Client: The target is a CoA pyrophosphatase from Gammaproteobacteria: MKRQHIIQSLEPLTGISDWTHNERDDGLTNAAVLIPLVKRNEWHILLTKRTDHLHHHPGQVSFPGGRADAIDVSPLNTALRETTEEIGIDKHLIELVGVIEPYLTVTDFCVVPIVGFVDSNFELKIDEFEVAEVFEVPLSTVLNMAEYKRKEIFWKGKNRLYWELMYNGYQIWGATAAMLYAFAERLTNMKN

The starting binder is a nanobody: EVQLVESGGGLVQPGGSLRLSCAASGFVSIIDGWAWYRQAPGKGRELVAGINGDGSTKYADSVKGRFTISRDNAKNTLYLQMNSLRPEDTAVYYCAARLDDYWPVARARHWGQGTLVTVSS

Structure prediction before any mutation:
């Protein structure tokens, strides 16, 4: 898939408001993530696996990103800062190219997913307190809509449907799988 | 929400010691890990030391043997004992809390405002 096709499938960054213009009165917490594309033999998406711990889900997979911090001007700043802090990729190696629709989590976050191209010569410096490992998923796997399984979980008093994508022993699910699915729909023009 | 307030920073000579404190308040029951990060001028924030809910610890290589992270659960307070301080330890030190309410989308860390440590003669 060509760079131009990916870019043309996205909303432009010029439409994103700064955090100070988007103070929330609805009880949601602002967050942003990077959907990081790396060119190999094909495009790959970088994902993180959370460090194992006694009180959280082992092997939980997420994009680089996090909660907006007081020092962040915009969602772009949040996505870049969290990526550098978590996995050590220098922000000048990242070309931000667009955004997809915000995702509302069941944990009361409003997440802005920002798409960027990462220079293939990056080096990782992993925050080993937060991140166990970084892995890559081929874009061809992400675009294979038949590989997403619809599952149900009872959580916080409700039955909730969620997507799951299994890749190479990794379980990608919940919000991460939902944003991959939304990204894949845009690239295949299934939403339009 | 969770609030974190750091204290104990200041000016110290090379070879000296400081003890940083981080008091947590608010909804602290969901914290599953604590850490100290630091940011030197013009640099990103880097891990200094972390302590998980099970008591296991992690240290950056640059501080191993000199710094000790500890926690007082009764006071909801995190400490960093810094010994044998060097000029390169000069930074703003931040307390961070990692939440147990798993966030598959992002890292939901809570940050303090920071406390300045200056190591110079």
């Amino acid at each position: 898939m060509k760079r131009q096709h990916i870019i043309q499938s996205l909303e432009p960054l010029t439409g994103i408001s700064d955090w100070t213009h988007n103070e929330r009165d609805d009880g949601l917490t602002n967050a942003a993530v990077l959907i990081p594309l790396v060119k190999r033999n094909e495009w790959h998406i970088l994902l993180t696996k959370r460090t194992d711990h006694l009180h959280h889900h082992p092997g939980q997979v997420s994009f680089p990103g996090g909660r907006a911090d007081a020092i962040d001007v915009s969602p772009l700043n949040t996505a870049l800062r969290e990526t550098t802090e978590e996995i050590g990729i220098d922000k000048h190696l990242i070309e931000l190219v667009g955004v997809i629709e915000p995702y509302l989590t069941v944990t009361d976050f409003c997440v802005v997913p920002i798409v960027g191209f990462v220079d293939s010569n990056f080096e990782l410096k992993i925050d080993e307190f937060e991140v166990a490992e970084v892995f890559e998923v081929p874009l061809s796997t992400v675009l294979n809509m038949a590989e997403y399984k619809r599952k149900e979980i009872f959580w916080k008093g409700k039955n909730r449907l969620y997507w799951e994508l299994m890749y190479n022993g990794y379980q990608i699910w919940g919000a991460t799988a939902a944003m991959l699915y939304a990204f894949a729909e845009r690239l295949t023009n299934m939403k339009n | 929400e969770v609030q974190l307030v750091e204290s104990g920073g200041g000016l110290v000579q090379p070879g000296g010691s400081l003890r940083l404190s981080c008091a947590a308040s608010g909804f602290v029951s969901i914290i599953d890990g604590w850490a100290w990060y630091r940011q030197a001028p013009g640099k990103g924030r880097e891990l200094v030391a972390g302590i998980n809910g099970d008591g296991s610890t992690k240290y950056a290589d640059s501080v191993k043997g000199r710094f000790t992270i500890s926690r007082d659960n009764a006071k909801n307070t995190l400490y960093l004992q810094m010994n044998s301080l060097r000029p390169e330890d000069t930074a703003v030190y931040y307390c961070a809390a990692r939440l147990d309410d798993y966030w598959p989308v992002a890292r939901a860390r809570h940050w303090g405002q920071g406390t300045l440590v200056t190591v110079s003669s």

Where does it sit?

Consultant: Numbering each chain sequentially, without an antibody scheme, the binder's CDR3 loop reaches target Arg50, an acidic helix bearing Glu82, Glu85 and Glu86, and strands bearing Val111, Trp155 and Trp173. CDR1, CDR2 and the framework meet target loops around His53 and Phe129. All structures and outcomes here are computed predictions, with nothing measured experimentally.

Client: Each step alters the best design so far, the parent sequence. What do R98W and V105I in CDR3 do?

Consultant: Computed binding goes down. Binder Arg98 originally hydrogen-bonds to the backbone of target Phe129, while binder Val105 rests against target Val111. The variant cannot be placed reliably, so its contacts offer no explanation.

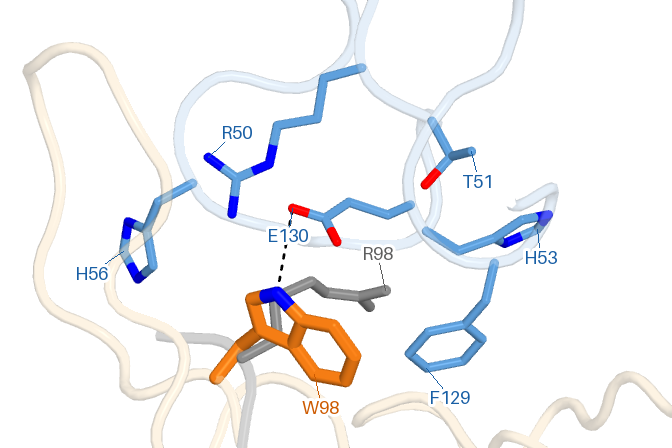
R98W near target Arg50, Phe129 and Glu130, with the old side chain gray, the new one orange and target residues blue. These views use one predicted model apiece and draw its polar contacts as dashes; the discussion ignores those that don't recur across predictions.

Client: What about N52Y in CDR2 with P104A in CDR3?

Consultant: The modelled interface improves, and both substitutions enter the parent sequence. Binder Asn52 touches only target His53; tyrosine also lies against target Phe129 and hydrogen-bonds to its backbone and to Thr51, plausibly bridging two loops. Binder Ala104 trades proline's packing against target Gln60 for a backbone hydrogen bond. Either could contribute.

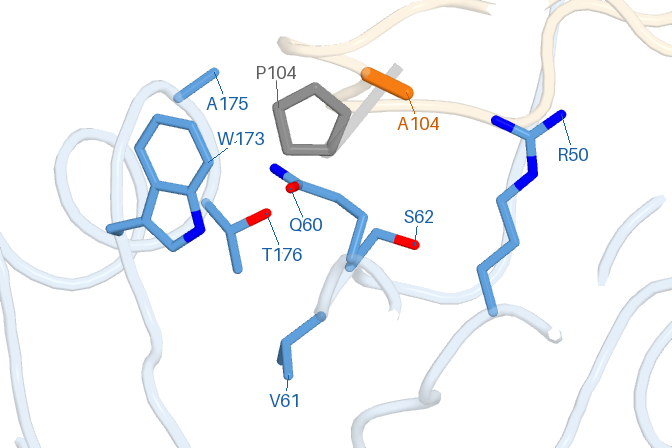
P104A near target Gln60, Ser62 and Trp173.

Client: And W103L, V105L and A106E, all in CDR3?

Consultant: They score far below the parent sequence. Binder Trp103 nestles among target Ile153, Trp155, Tyr162 and Trp173, whereas leucine only grazes Trp155. Binder Leu105 leaves valine's place by target Thr105, Ala175 and Met179 for Val106. Binder Glu106 hydrogen-bonds to target Thr105 and Thr107, apparently too little to offset the lost hydrophobic packing.

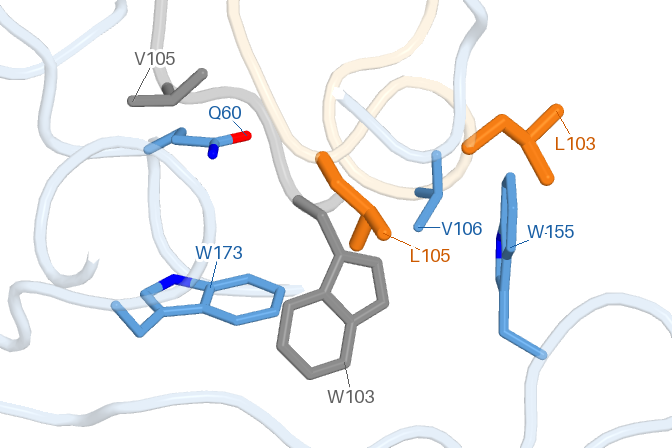
W103L and V105L near target Val106, Trp155 and Trp173, with the old binder laid onto the new pose.

Client: How do G33R in CDR1 and G50A in CDR2 fare?

Consultant: They are predicted to weaken binding greatly. Both binder glycines skim target Phe129, so added side chains may crowd it, but there is no dependable pose to confirm that.

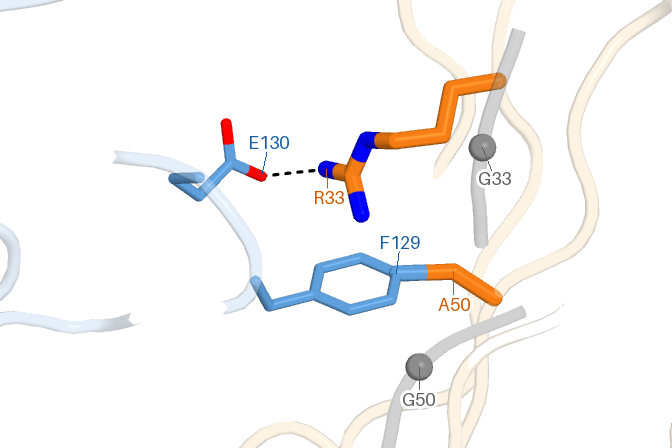
G33R and G50A near target Phe129 and Glu130.

Client: What happens with W34M in CDR1 and V105G?

Consultant: Computed binding goes up, and both are kept. Binder position 34 only brushes target Phe129 either way. Binder Gly105 gives up valine's packing against target Thr105, Ala175 and Met179, while binder Asp101 gains a salt bridge to target Arg50. Glycine perhaps lets CDR3 settle better.

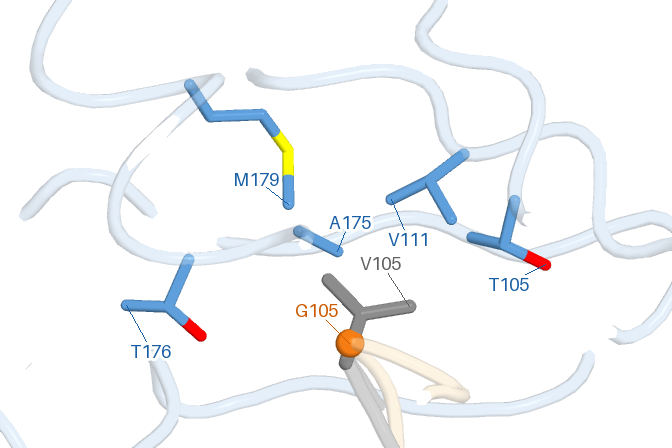
V105G near target Thr105, Ala175 and Met179.

Client: And G50F with W103V?

Consultant: The modelled interface deteriorates sharply. Binder Phe50 gains contact with target Glu128 and Phe129, but binder Tyr52 and Arg98 lose hydrogen bonds to target Thr51. Binder Val103 also lacks tryptophan's reach to target Ile153 and Tyr162.

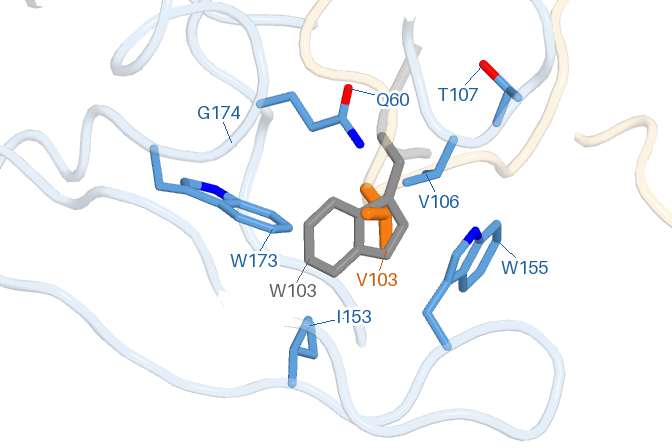
W103V near target Ile153, Trp155 and Trp173.

Client: What do L99N, D101Y and Y102F do in CDR3?

Consultant: This variant scores below the parent sequence. Binder position 99 keeps its backbone hydrogen bond to target Arg50, but binder Tyr101 swaps the salt bridge there for contact with target Phe109. Binder Phe102 stays on the target's tryptophans while exchanging His57 for Ile153. The lost charge pair may contribute.

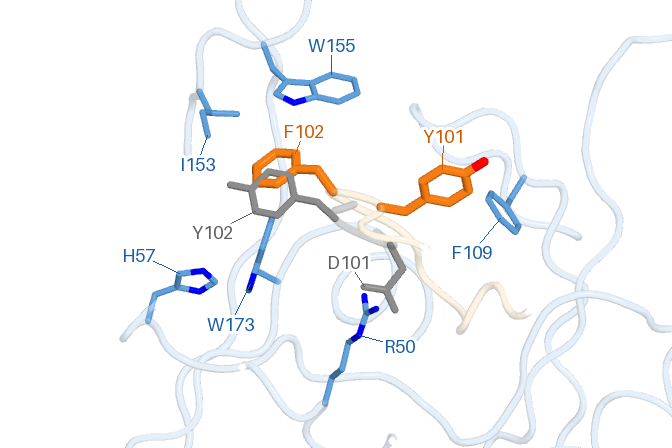
Y102F and D101Y near target Arg50, His57, Phe109 and Trp155.

Client: How about Y52F and Y102D?

Consultant: Computed binding drops. Binder Phe52 keeps the ring packing but cannot make tyrosine's hydrogen bonds. Binder Asp102 gains a backbone bond to target Gln60 but abandons His57, Trp155 and Trp173, an aromatic surface probably ill suited to a carboxylate.

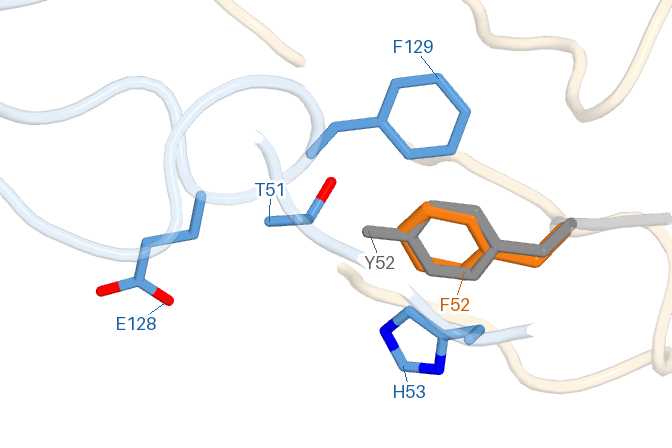
Y52F near target Thr51, His53 and Phe129.

Client: And Y52F with L99Q instead?

Consultant: That scores about level with the parent sequence, which stays. Binder Phe52 again loses its hydrogen bonds, and binder Gln99 preserves the backbone bond to target Arg50. This suggests that the ring at 52 matters more than the hydroxyl, and that Y102D is the costlier substitution in the previous step.

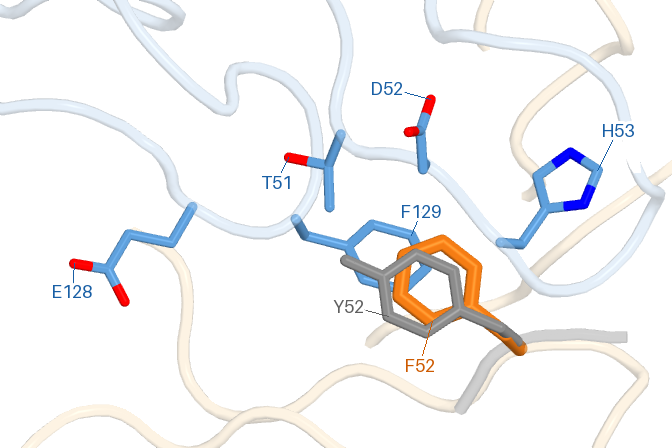
Y52F beside target Thr51, Asp52, His53 and Phe129.

Client: What comes of G50I with R98D?

Consultant: Computed binding falls steeply, and no reliable pose emerges. In the parent sequence, binder Arg98 links target Thr51, Phe129 and Glu130. Aspartate is shorter and might repel that glutamate, while isoleucine might crowd the phenylalanine.

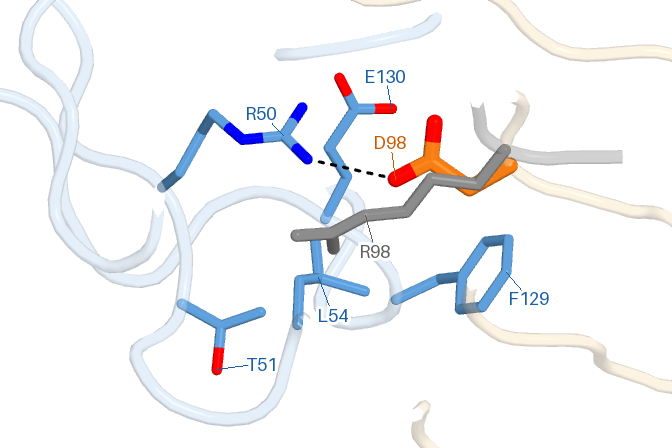
R98D near target Thr51, Phe129 and Glu130.

Client: And A106P with R109L, in CDR3?

Consultant: The pair is predicted to weaken binding. Binder position 106 shifts from target Gly66 to Val111, and binder Leu109 forfeits arginine's salt bridges to target Glu82, Glu85 and Asp127. Binder Arg107 also loses its hydrogen bond to target Ser62, so proline's rigidity may matter alongside the lost charge.

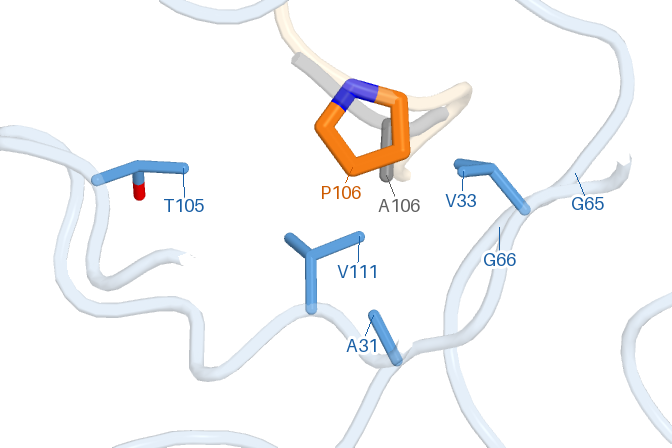
A106P near target Gly66 and Val111.

Client: What about K58A in CDR2 with R98M?

Consultant: The result scores far below the parent sequence. Binder Ala58 loses lysine's contact with target Glu128. Binder Met98 still lies against target Phe129 and Glu130 but makes none of arginine's hydrogen bonds, hinting that packing alone is insufficient there.

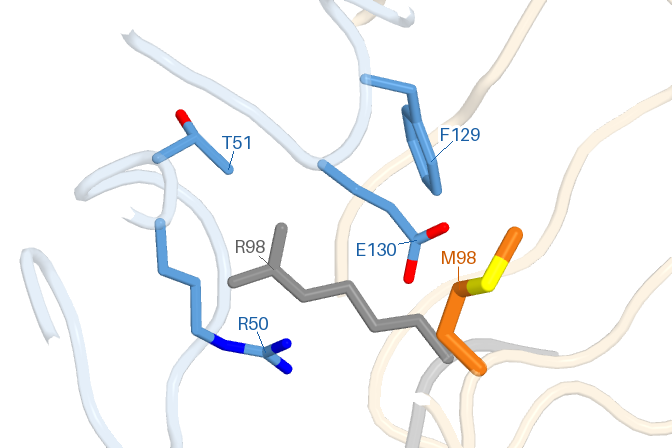
R98M near target Arg50, Thr51, Phe129 and Glu130.

Client: How do A106V, A108N and R109L fare together?

Consultant: Computed binding is essentially unchanged, and none is carried forward. Binder Val106 moves from target Gly66 to hydrophobic Phe109 and Val111, and binder Asn108 adds a hydrogen bond to target Arg67. Binder Leu109 again loses the salt bridges, so they are either compensated or less important than they look.

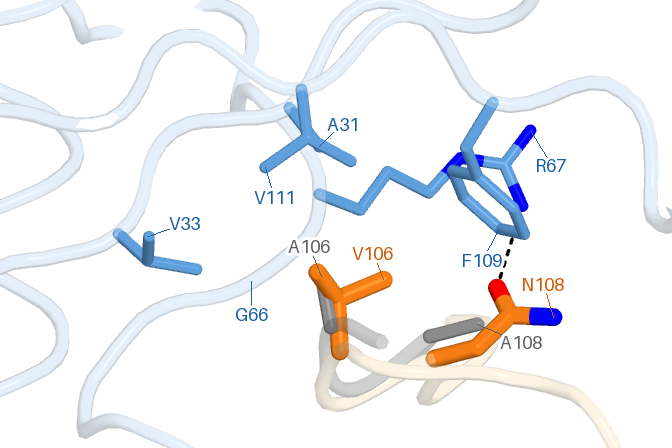
A106V and A108N near target Arg67, Phe109 and Val111.

Client: And Y52N with Y102I?

Consultant: The modelled interface deteriorates greatly. Binder Asn52 retains only target His53, releasing Thr51 and Phe129. Binder Ile102 keeps target His57 and Trp155 and gains a backbone bond to Gln60, but loses Trp173. Both positions plausibly benefit from a broad ring.

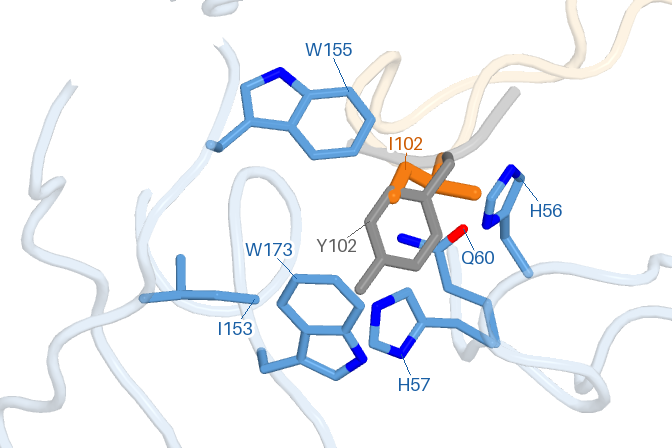
Y102I near target His57, Trp155 and Trp173.

Client: What do M34L and R98D give?

Consultant: Computed binding goes down a long way. Binder Leu34, like methionine, hardly reaches target Phe129. Binder Asp98 loses arginine's hydrogen bonds and puts negative charge beside target Glu130, making it the likelier cause.

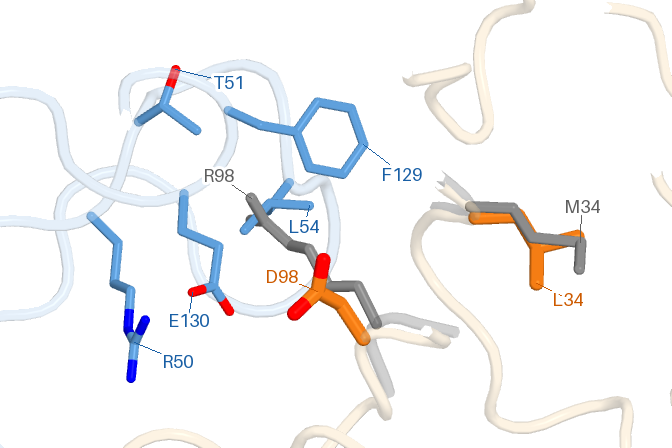
R98D and M34L near target Leu54, Phe129 and Glu130.

Client: And D54Y in CDR2 with G105E?

Consultant: They score below the parent sequence. Binder Tyr54 makes fuller contact with target His53, and binder Glu105 adds hydrogen bonds to target Thr105 and Thr107. However, binder hydrogen bonds to target Thr51 and His53 disappear, and confining a charge where glycine sat may be costly.

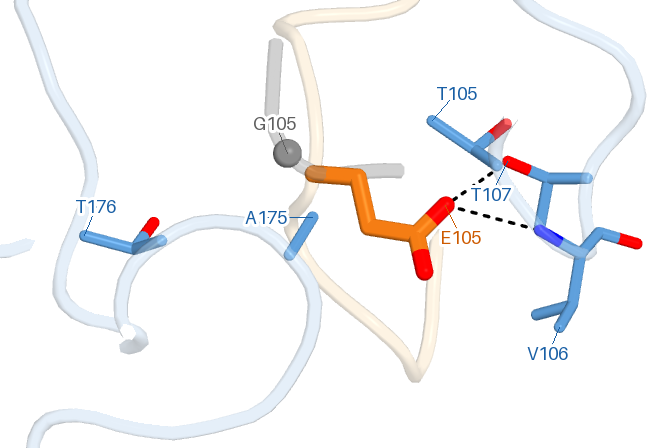
G105E near target Thr105, Thr107 and Ala175.

Client: What about G53N in CDR2 with A106V?

Consultant: This step is predicted to strengthen binding and becomes the parent sequence. Binder position 53 has no stable target contact before or after. Binder Val106 keeps alanine's contact with target Gly66 and adds Phe109 and Val111, so fuller hydrophobic packing is the likelier explanation.

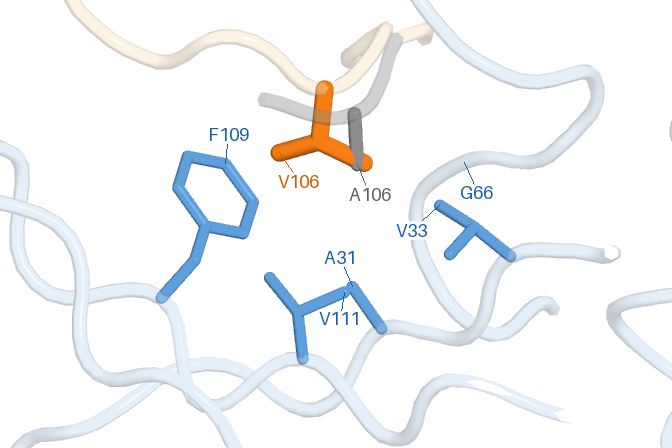
A106V near target Gly66, Phe109 and Val111.

Client: And I30G in CDR1 with R107H and A108N?

Consultant: The modelled interface improves, and all three are kept. Binder His107 retains arginine's hydrogen bonds to target Thr48, Ser62 and the Arg67 backbone. It replaces the salt bridge to target Glu86 with hydrogen bonds to Glu86 and Glu130, and may relieve repulsion from target Arg50. Binder position 108 stays against target Phe109, and binder position 30 has no lasting contact either way. Histidine's share is not isolated.

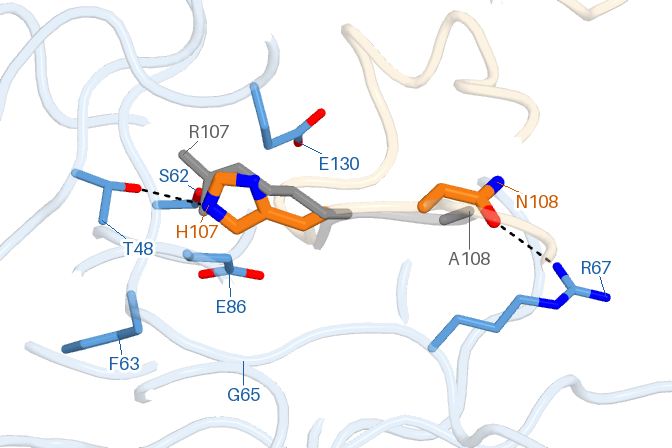
R107H and A108N near target Thr48, Ser62, Glu86 and Glu130.

Client: Which design ranks highest overall?

Consultant: The one carrying I30G, W34M, N52Y, G53N, P104A, V105G, A106V, R107H and A108N. It scores far above the start, with a confidently predicted interface: EVQLVESGGGLVQPGGSLRLSCAASGFVSGIDGMAWYRQAPGKGRELVAGIYNDGSTKYADSVKGRFTISRDNAKNTLYLQMNSLRPEDTAVYYCAARLDDYWAGVHNRHWGQGTLVTVSS

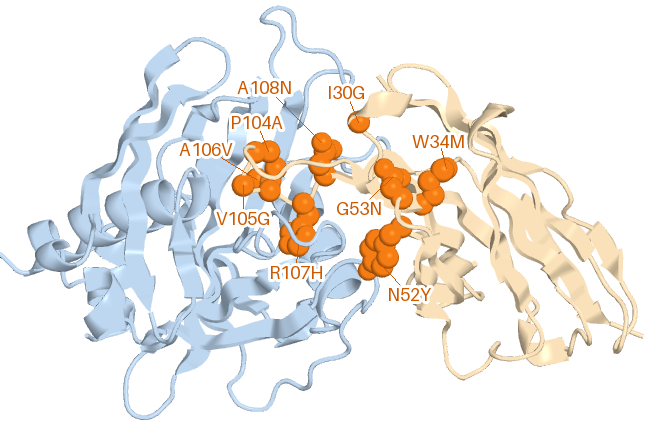
The whole final complex, with the target pale blue, the binder pale orange and side chains that differ from the start as orange spheres.

Client: So what does this target want from a binder?

Consultant: Because the substitutions come in groups, preferences at single positions are inferences. The predictions favor arginine at binder position 98 and an aromatic ring at 52, together spanning the target's Thr51 and Phe129 loops. They favor binder Tyr102 and Trp103 against target Trp155 and Trp173, followed by small residues at binder positions 104 and 105. Valine at binder position 106 suits target Phe109 and Val111, and histidine at binder position 107 suits the polar site around target Ser62 and Glu86. Binder Arg109 complements the acidic helix, although one variant without it holds level.

The predictions argue against replacing binder Arg98, adding side chains at binder Gly33 or Gly50, shrinking binder Trp103, or putting acidic residues at binder positions 98, 102 or 105.